Scientist: What is the target?

Colleague: A CdiI immunity protein domain-containing protein from Micromonosporaceae, possibly just one domain of it. The binder is a nanobody.

Scientist: Here are the sequences.

Target: MDTSGLPEPLRARMAQVDAMPALETARDFLSGFLSDAGSLPEVRAELTELAQSNTRAHHRYLRALETLLSEPQPPGTLLQLVEGYGNWSLDHDPTDAGAAAFLADLVSMLREVVKQAERQP

Starting nanobody: QVQLQESGGGLVQPGGSLRLSCAASGTLVSLHNMGWYRQAPGKERELVASILRFGEIMYAESVEGRFTISRDNVKNTLYLQMNSLKPEDTAMYYCRDFRTRSWGQGTQVTVSS

A model of the two together, with the target as the first chain:
């Protein structure tokens, strides 16, 4: 991506964001989209709205979440991601397995949002 | 009560620059994904720039390289620096808080000879 027209602090931050490991990217996603959301439809609506300009961030979040779900994580990592960073209660299954299932649902949502945005003429 | 107030619009020649500001109250620009939309007469609003809570920035293809979105968390203000302006950038520009779904009243940008 060409960032040459951006102020220097923003260029540096954008480069840092692109290089972030999967866990940090997922934390930003959960905090940014879920922590104050009242429902998953609200999250979907926000992601859909942002996709109007481009889907670069959506693809980053997809890659991050898919990586976390496909690789072993230290115990408690996924649970802290969902309940801590996302502020989203897993009352019925407050475990890493419950968190993984929830994150898989978010992957499906992100895929649907991206598919819809890239299909629209 | 969330309020977004845009300013900084005006009349400018092609190739000129303007900096738009969006002062926020009742919300923090640092805690939500924020953006700038524009609406030309007879057209729908279009998202031209967004800045995510943790700093990722996205632009519409039509403005990339010319516009720069930023925020000042101390002043609780979102900015849009617009350079190399073209007549097709003429529109009412609106600040958007994506989480609260709030809009400002808009500020007019007119680019003409």
């Amino acid at each position: 991506m060409d960032t040459s027209g951006l102020p220097e602090p923003l260029r540096a931050r954008m480069a840092q964001v692109d290089a972030m490991p999967a866990l940090e990217t997922a934390r930003d996603f959960l905090s940014g989209f879920l922590s104050d959301a009242g429902s998953l439809p609200e999250v979907r609506a926000e992601l859909t709205e942002l996709a109007q300009s481009n889907t670069r961030a959506h693809h980053r979040y997809l890659r991050a979440l898919e990586t976390l779900l496909s690789e072993p994580q230290p115990p408690g990592t996924l649970l802290q991601l969902v309940e801590g960073y996302g502020n989203w209660s897993l009352d019925h299954d407050p475990t890493d397995a419950g968190a993984a299932a929830f994150l898989a649902d978010l992957v499906s949502m992100l895929r649907e949002v991206v598919k819809q945005a890239e299909r629209q003429p | 009560q969330v309020q977004l107030q845009e300013s900084g619009g005006g009349l400018v020649q092609p190739g000129g620059s303007l900096r738009l500001s969006c002062a926020a109250s009742g919300t923090l620009v640092s805690l939500h994904n924020m953006g700038w939309y524009r609406q030309a007469p007879g057209k729908e609003r279009e998202l031209v720039a967004s800045i995510l809570r943790f700093g990722e920035i996205m632009y519409a293809e039509s403005v990339e390289g010319r516009f720069t979105i930023s925020r000042d968390n101390v002043k609780n203000t979102l900015y849009l620096q617009m350079n190399s302006l073209k007549p097709e950038d003429t529109a009412m520009y609106y600040c958007r808080d994506f989480r609260t779904r709030s809009w400002g009243q808009g500020t007019q940008v007119t680019v003409s000879s």

Where is the site?

Colleague: It is mostly helical, with acidic D28, E42, E46 and E49, hydrophobic F33 and L50, and basic R56 and R60. Loops add S35, D36, A37 and N54. Numbering is sequential along each chain, not by an antibody scheme. The structures are computed, and every verdict on binding comes from a prediction about the interface, not a measurement.

Scientist: Each step changes the current lead, initially the starting nanobody. What does F54I in CDR2 do?

Colleague: It is expected to make a stronger binder, and is carried forward. Phenylalanine lies against target S31, whereas isoleucine rests against target D28. Elsewhere, binder R99 gains a salt bridge to target E42. The smaller, branched side chain may fit this helix better.

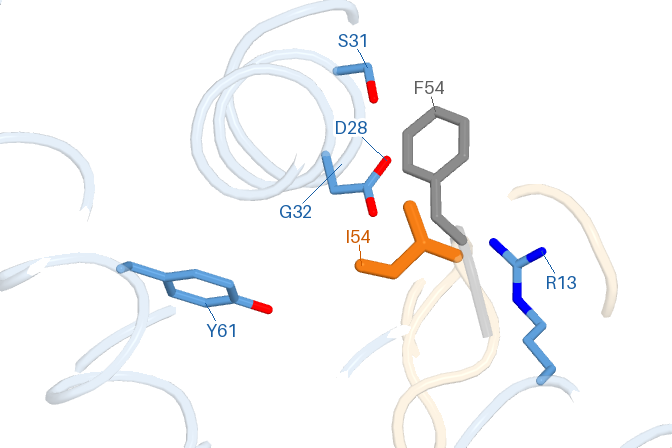
F54I near target D28, S31 and G32, with the old side chain gray, the new one orange and target residues blue. In every panel, a dashed line is a polar contact in that particular model; the description keeps to bonds found in a majority of the models.

Scientist: What about R53K with M58Q, both in CDR2?

Colleague: The calculation favors the pair, so both join the current lead. Lysine keeps arginine's hydrogen bonds to target S35 and the S31 backbone, and adds contact with G32 and a salt bridge to D36. Glutamine lies against target L50 and N54, as methionine does, but its amide can also hydrogen bond, linking it to target S53, N54 and nearby backbone. Either change could be responsible.

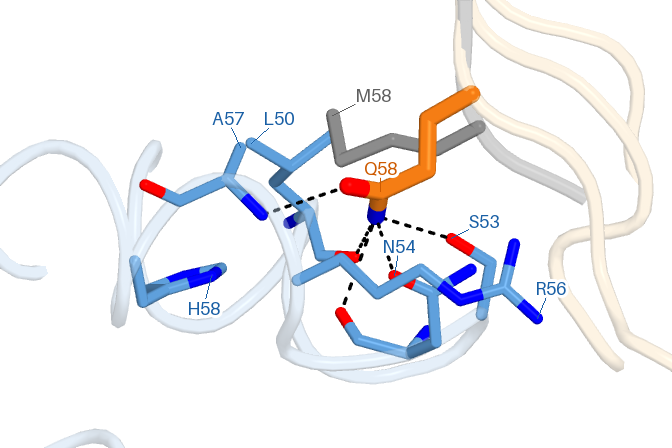
M58Q beside target L50, S53, N54 and A57.

Scientist: And H32V in CDR1 with L52R in CDR2?

Colleague: That variant is expected to be a much weaker binder. Histidine only grazes target D36, and valine has no consistent partner. Arginine keeps leucine's contact with target F33, reaches L50 and hydrogen bonds to Y61, but brings positive charge close to target R60. Repulsion may contribute, though the changes aren't separated.

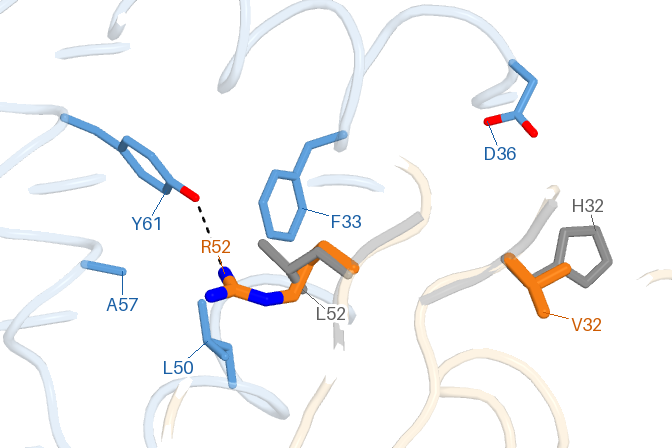
L52R and H32V with target F33, D36, L50 and Y61.

Scientist: How does Q58A fare?

Colleague: It is disfavored by the calculation. Alanine only brushes target S53 and N54, giving up glutamine's hydrogen bonds and its contact with target L50. A methyl group is probably too short to fill this space.

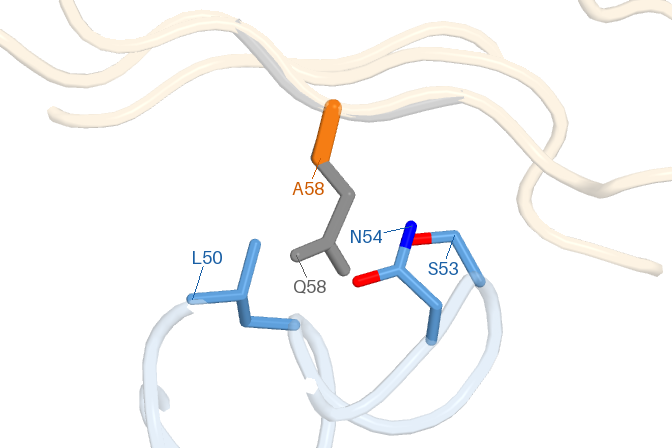
Q58A near target L50, S53 and N54, with the old binder laid onto the new pose.

Scientist: Suppose CDR2 takes S50L and L52I.

Colleague: A much weaker binder is expected. The new leucine presses against target L50, which serine hardly reaches, and isoleucine still meets target F33. However, binder Q58 loses its contacts with target L50 and its hydrogen bond to S53. Added bulk or altered branching may disturb the neighboring fit.

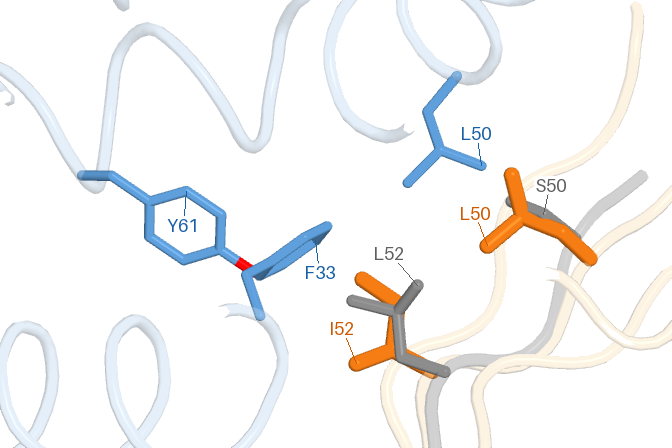
L52I and S50L beside target F33, L50 and Y61.

Scientist: What happens with K53Q and Q58D?

Colleague: The calculation strongly disfavors them. Neutral glutamine loses lysine's salt bridge to target D36 and its hydrogen bonds, just skimming target S31 and G32. Aspartate retains only a hydrogen bond to target N54. Both changes make the binder more negative, which may suit this acidic site poorly.

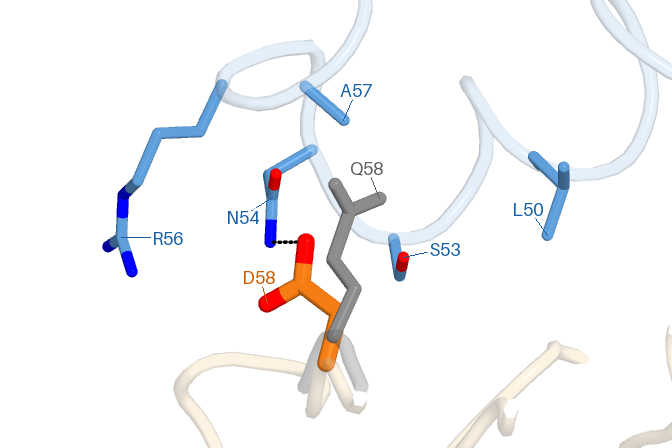
Q58D with target L50, S53, N54 and A57.

Scientist: What of L31R in CDR1 with F98G in CDR3?

Colleague: Together they are expected to give a far weaker binder, and the complex cannot be modelled reliably. In the current lead, binder L31 scarcely meets target D36, while the F98 ring lies along target E46 and E49. Removing that ring is a plausible cause, but the added arginine could matter too.

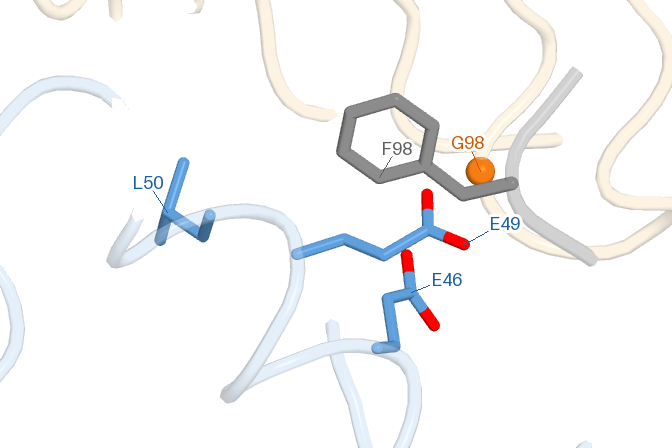
F98G beside target E46, E49 and L50.

Scientist: And N33Q in CDR1 with R99D in CDR3?

Colleague: Those are heavily disfavored by the calculation, with no trustworthy placement of the binder. In the current lead, N33 hydrogen bonds to target E46 and the G32 backbone, and R99 forms salt bridges with target D36 and E46. Aspartate would probably be repelled there, and the longer glutamine may not fit as asparagine does.

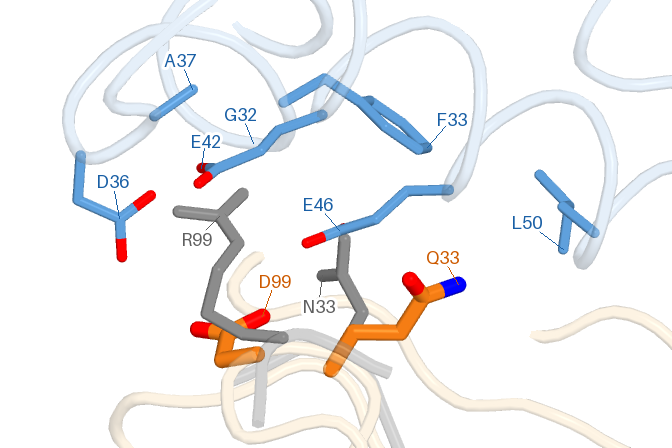
R99D and N33Q near target G32, D36 and E46, with the variant laid onto the earlier design's pose.

Scientist: How about E56D and Q58T in CDR2?

Colleague: The result is expected to be a much weaker binder. Aspartate keeps glutamate's salt bridge to target R60 but loses the hydrogen bond to Y61. Threonine touches target L50 and hydrogen bonds to S53, but lacks glutamine's links to N54. Both side chains are shorter, so reach may be the problem.

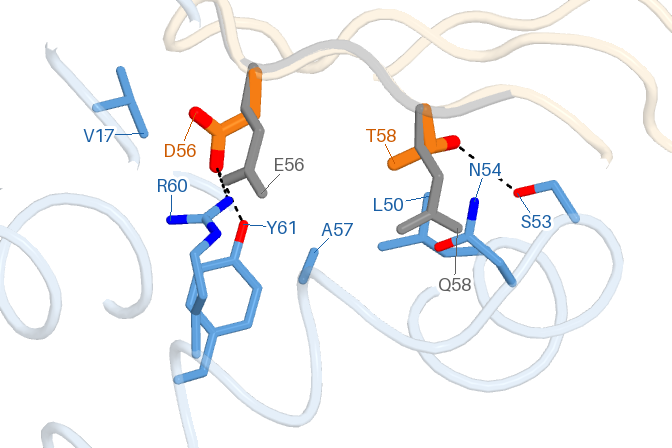
Q58T and E56D near target L50, S53, N54, R60 and Y61, with the old binder laid onto the new pose.

Scientist: What do L31S in CDR1 and I57T in CDR2 do?

Colleague: They are favored by the calculation and enter the current lead. Both swap a hydrophobic side chain for a small polar one. Binder position 31 only grazes target D36 before and after, and position 57 has no lasting partner either way. Binder L52 gains contact with target L50, but the contacts don't really explain the result.

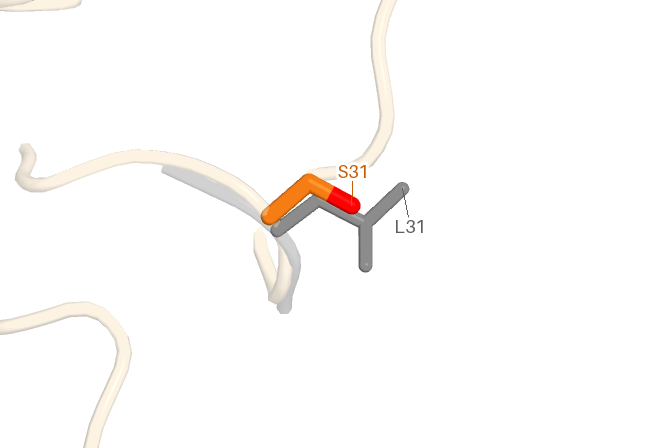
L31S, with no target residue close enough to be drawn.

Scientist: What about L52V?

Colleague: Valine is expected to make a weaker binder. Leucine spans target F33 and L50, while valine reaches only F33. Leucine's length and shape probably fill this hydrophobic patch better.

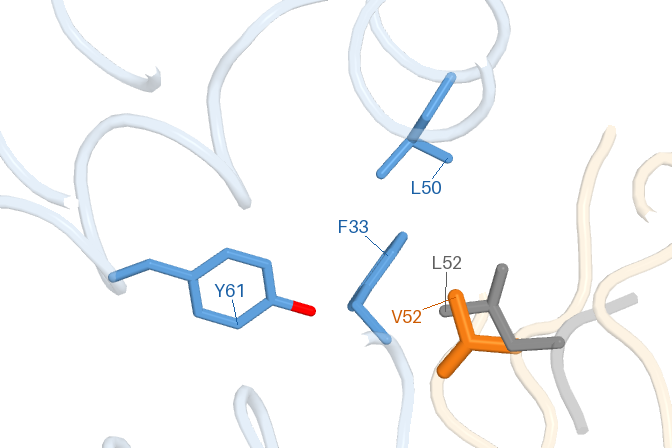
L52V with target F33, L50 and Y61.

Scientist: Suppose K53R and I54F restore the original residues there.

Colleague: The calculation disfavors that. Arginine keeps the hydrogen bonds to target S31 and S35 but loses the D36 salt bridge and G32 contact. Phenylalanine touches target S31 as well as D28, without overall benefit. This agrees with the opening step's preference for isoleucine, though lysine's own share remains unclear.

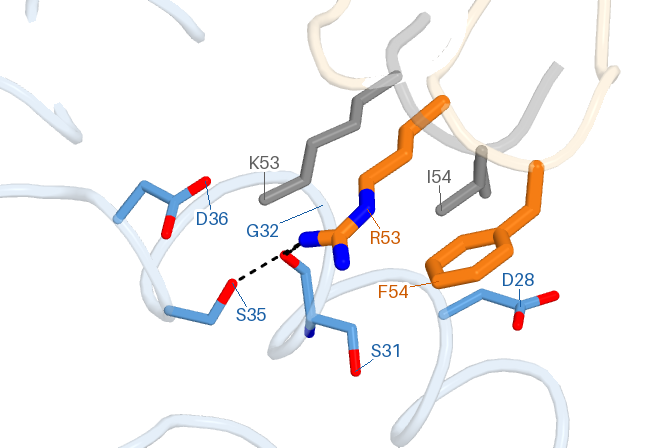
K53R and I54F near target D28, S31, G32, S35 and D36.

Scientist: And Y59Q in CDR2 with R99K in CDR3?

Colleague: Predicted binding is about the same, so the current lead stays. Binder position 59 hydrogen bonds to target N54 through its backbone, which glutamine does equally well. Lysine loses arginine's contacts with target F33 and A37, but still meets D36 and forms a salt bridge with E42 instead of E46. Keeping a positive charge among these acids may be enough.

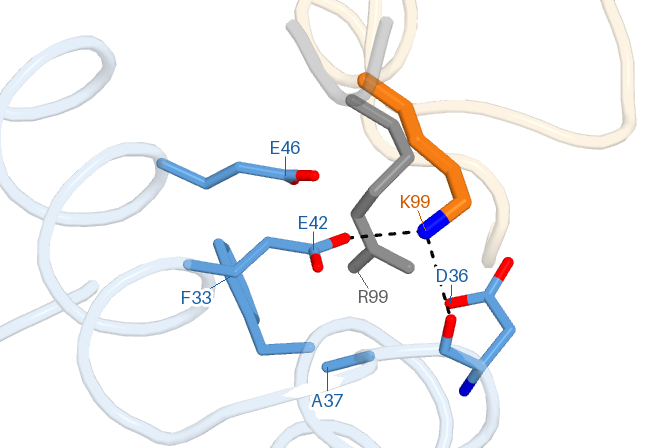
R99K among target D36, A37, E42 and E46.

Scientist: How do L52G and F98Y fare?

Colleague: They are expected to produce a far weaker binder, with no dependable model of the complex. Glycine removes the side chain covering target F33 and L50, and frees the backbone. Tyrosine adds a hydroxyl to the ring beside target E46 and E49. Since even valine at binder position 52 is disfavored, glycine is the likelier cause, but tyrosine isn't cleared.

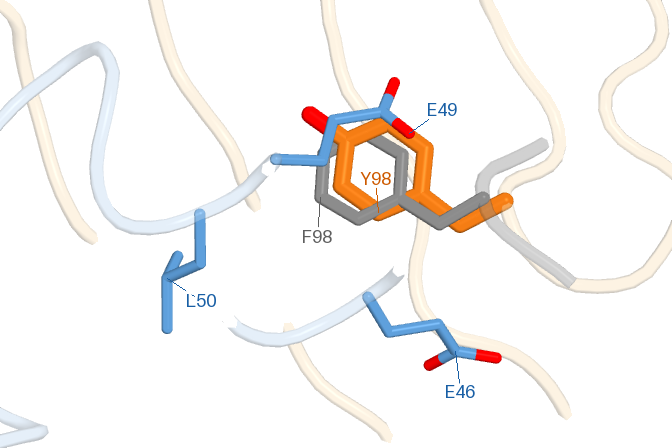
F98Y near target E46, E49 and L50, with the variant laid onto the earlier design's pose.

Scientist: What does R96H in CDR3 do?

Colleague: It is disfavored by the calculation. Arginine lies against target E49 and forms a salt bridge with it, while the shorter, mostly neutral histidine offers only a hydrogen bond. Framework Y37 of the binder also loses its hold on E49. Binder R101 picks up a salt bridge there, apparently without making up the loss.

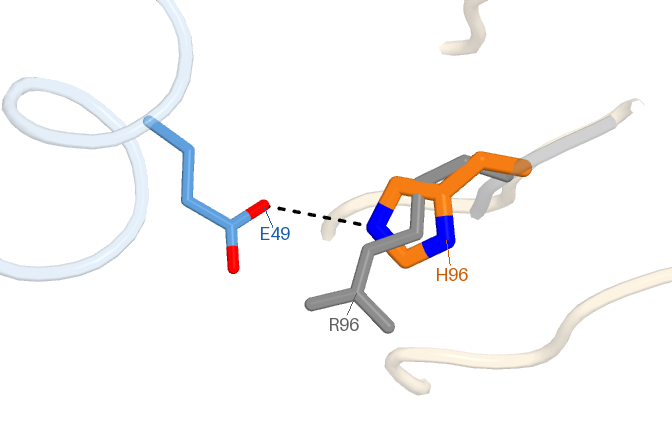
R96H beside target E49.

Scientist: What about S30N in CDR1 with Q58N?

Colleague: The calculation shows no clear preference, and neither is kept. Binder position 30 makes no regular target contact with either residue. Asparagine at 58 keeps contact with target L50 and a hydrogen bond to N54, but loses the rest of glutamine's network. Binder L52 also slips off target L50.

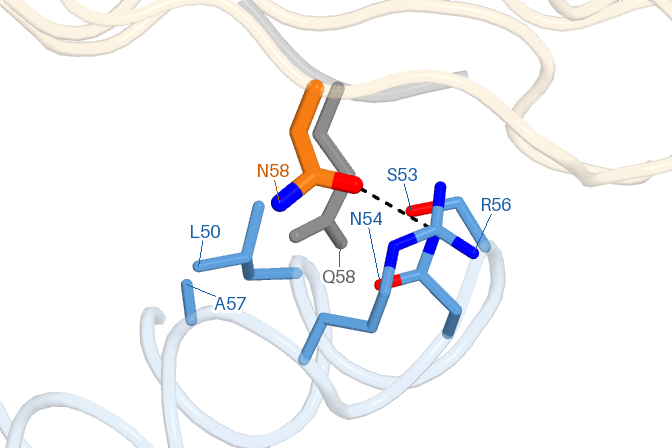
Q58N with target L50, S53, N54 and A57.

Scientist: And L52N?

Colleague: A much weaker binder is expected. Asparagine is close to leucine in size but polar, and only skims target G32, F33 and Y61. Binder K53 loses its hydrogen bond to the target S31 backbone, and binder E56 sits near the like-charged target D28. This patch appears to need a nonpolar side chain.

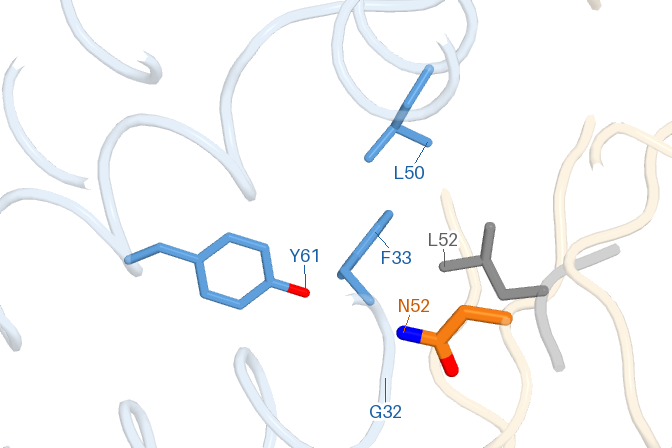
L52N near target G32, F33, L50 and Y61.

Scientist: What happens when R96H comes with R99I?

Colleague: The calculation strongly disfavors the combination. Histidine now has no stable target partner, and isoleucine hardly reaches target D36 and E46, so the arginines' salt bridges to E49 and E46 are gone. The drop is larger than with R96H alone, suggesting that the charge at binder position 99 also matters.

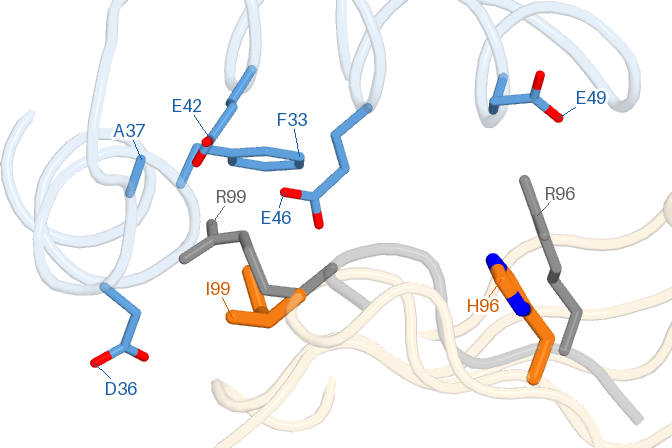
R99I and R96H near target D36, E42, E46 and E49.

Scientist: How does Q58N do by itself?

Colleague: It is expected to bind about as well as the current lead, which stays. Asparagine keeps contact with target L50 but none of glutamine's hydrogen bonds, and binder L52 again loses target L50. Neither loss seems decisive, so lost hydrogen bonds alone probably don't explain the alanine result.

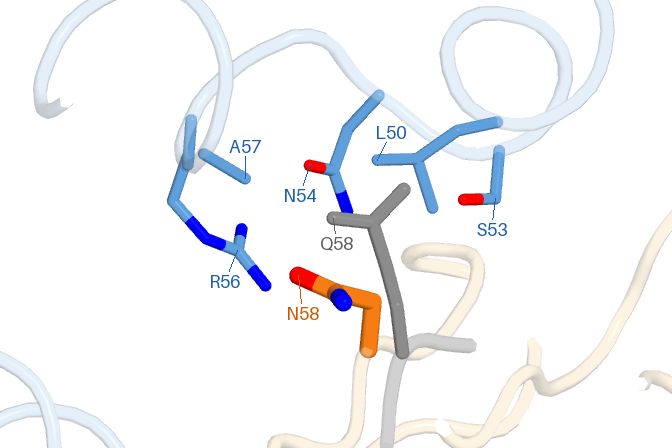
Q58N beside target L50, S53 and N54.

Scientist: Which design comes out best overall?

Colleague: The one carrying L31S, R53K, F54I, I57T and M58Q. It is expected to be a far stronger binder than the start, and its interface is predicted with confidence.

Its sequence: QVQLQESGGGLVQPGGSLRLSCAASGTLVSSHNMGWYRQAPGKERELVASILKIGETQYAESVEGRFTISRDNVKNTLYLQMNSLKPEDTAMYYCRDFRTRSWGQGTQVTVSS

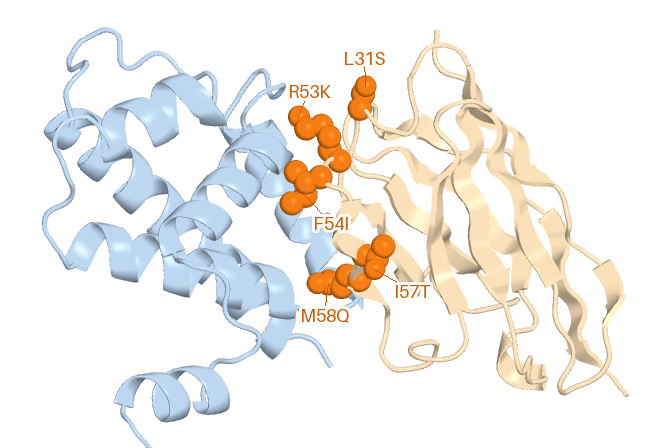
The whole final complex, with the target pale blue, the binder pale orange and side chains that differ from the start as orange spheres.

Scientist: So what does this target want from a binder?

Colleague: The predictions favor positive charge facing its acids: binder R96 at target E49, arginine or lysine at binder position 99 near target E42 and E46, and probably K53 at target D36. They favor leucine at binder position 52 against target F33, isoleucine over phenylalanine at 54, and glutamine or asparagine at 58 beside target L50.

Binder N33, E56 and F98, facing target E46, R60 and E49 respectively, look worth keeping, although they change only in pairs. The same caution applies to the small polar residues favored at binder positions 31 and 57. The calculation argues against shrinking binder position 52 or making it polar, trimming 58 to alanine, and removing or reversing the positive charges in CDR3.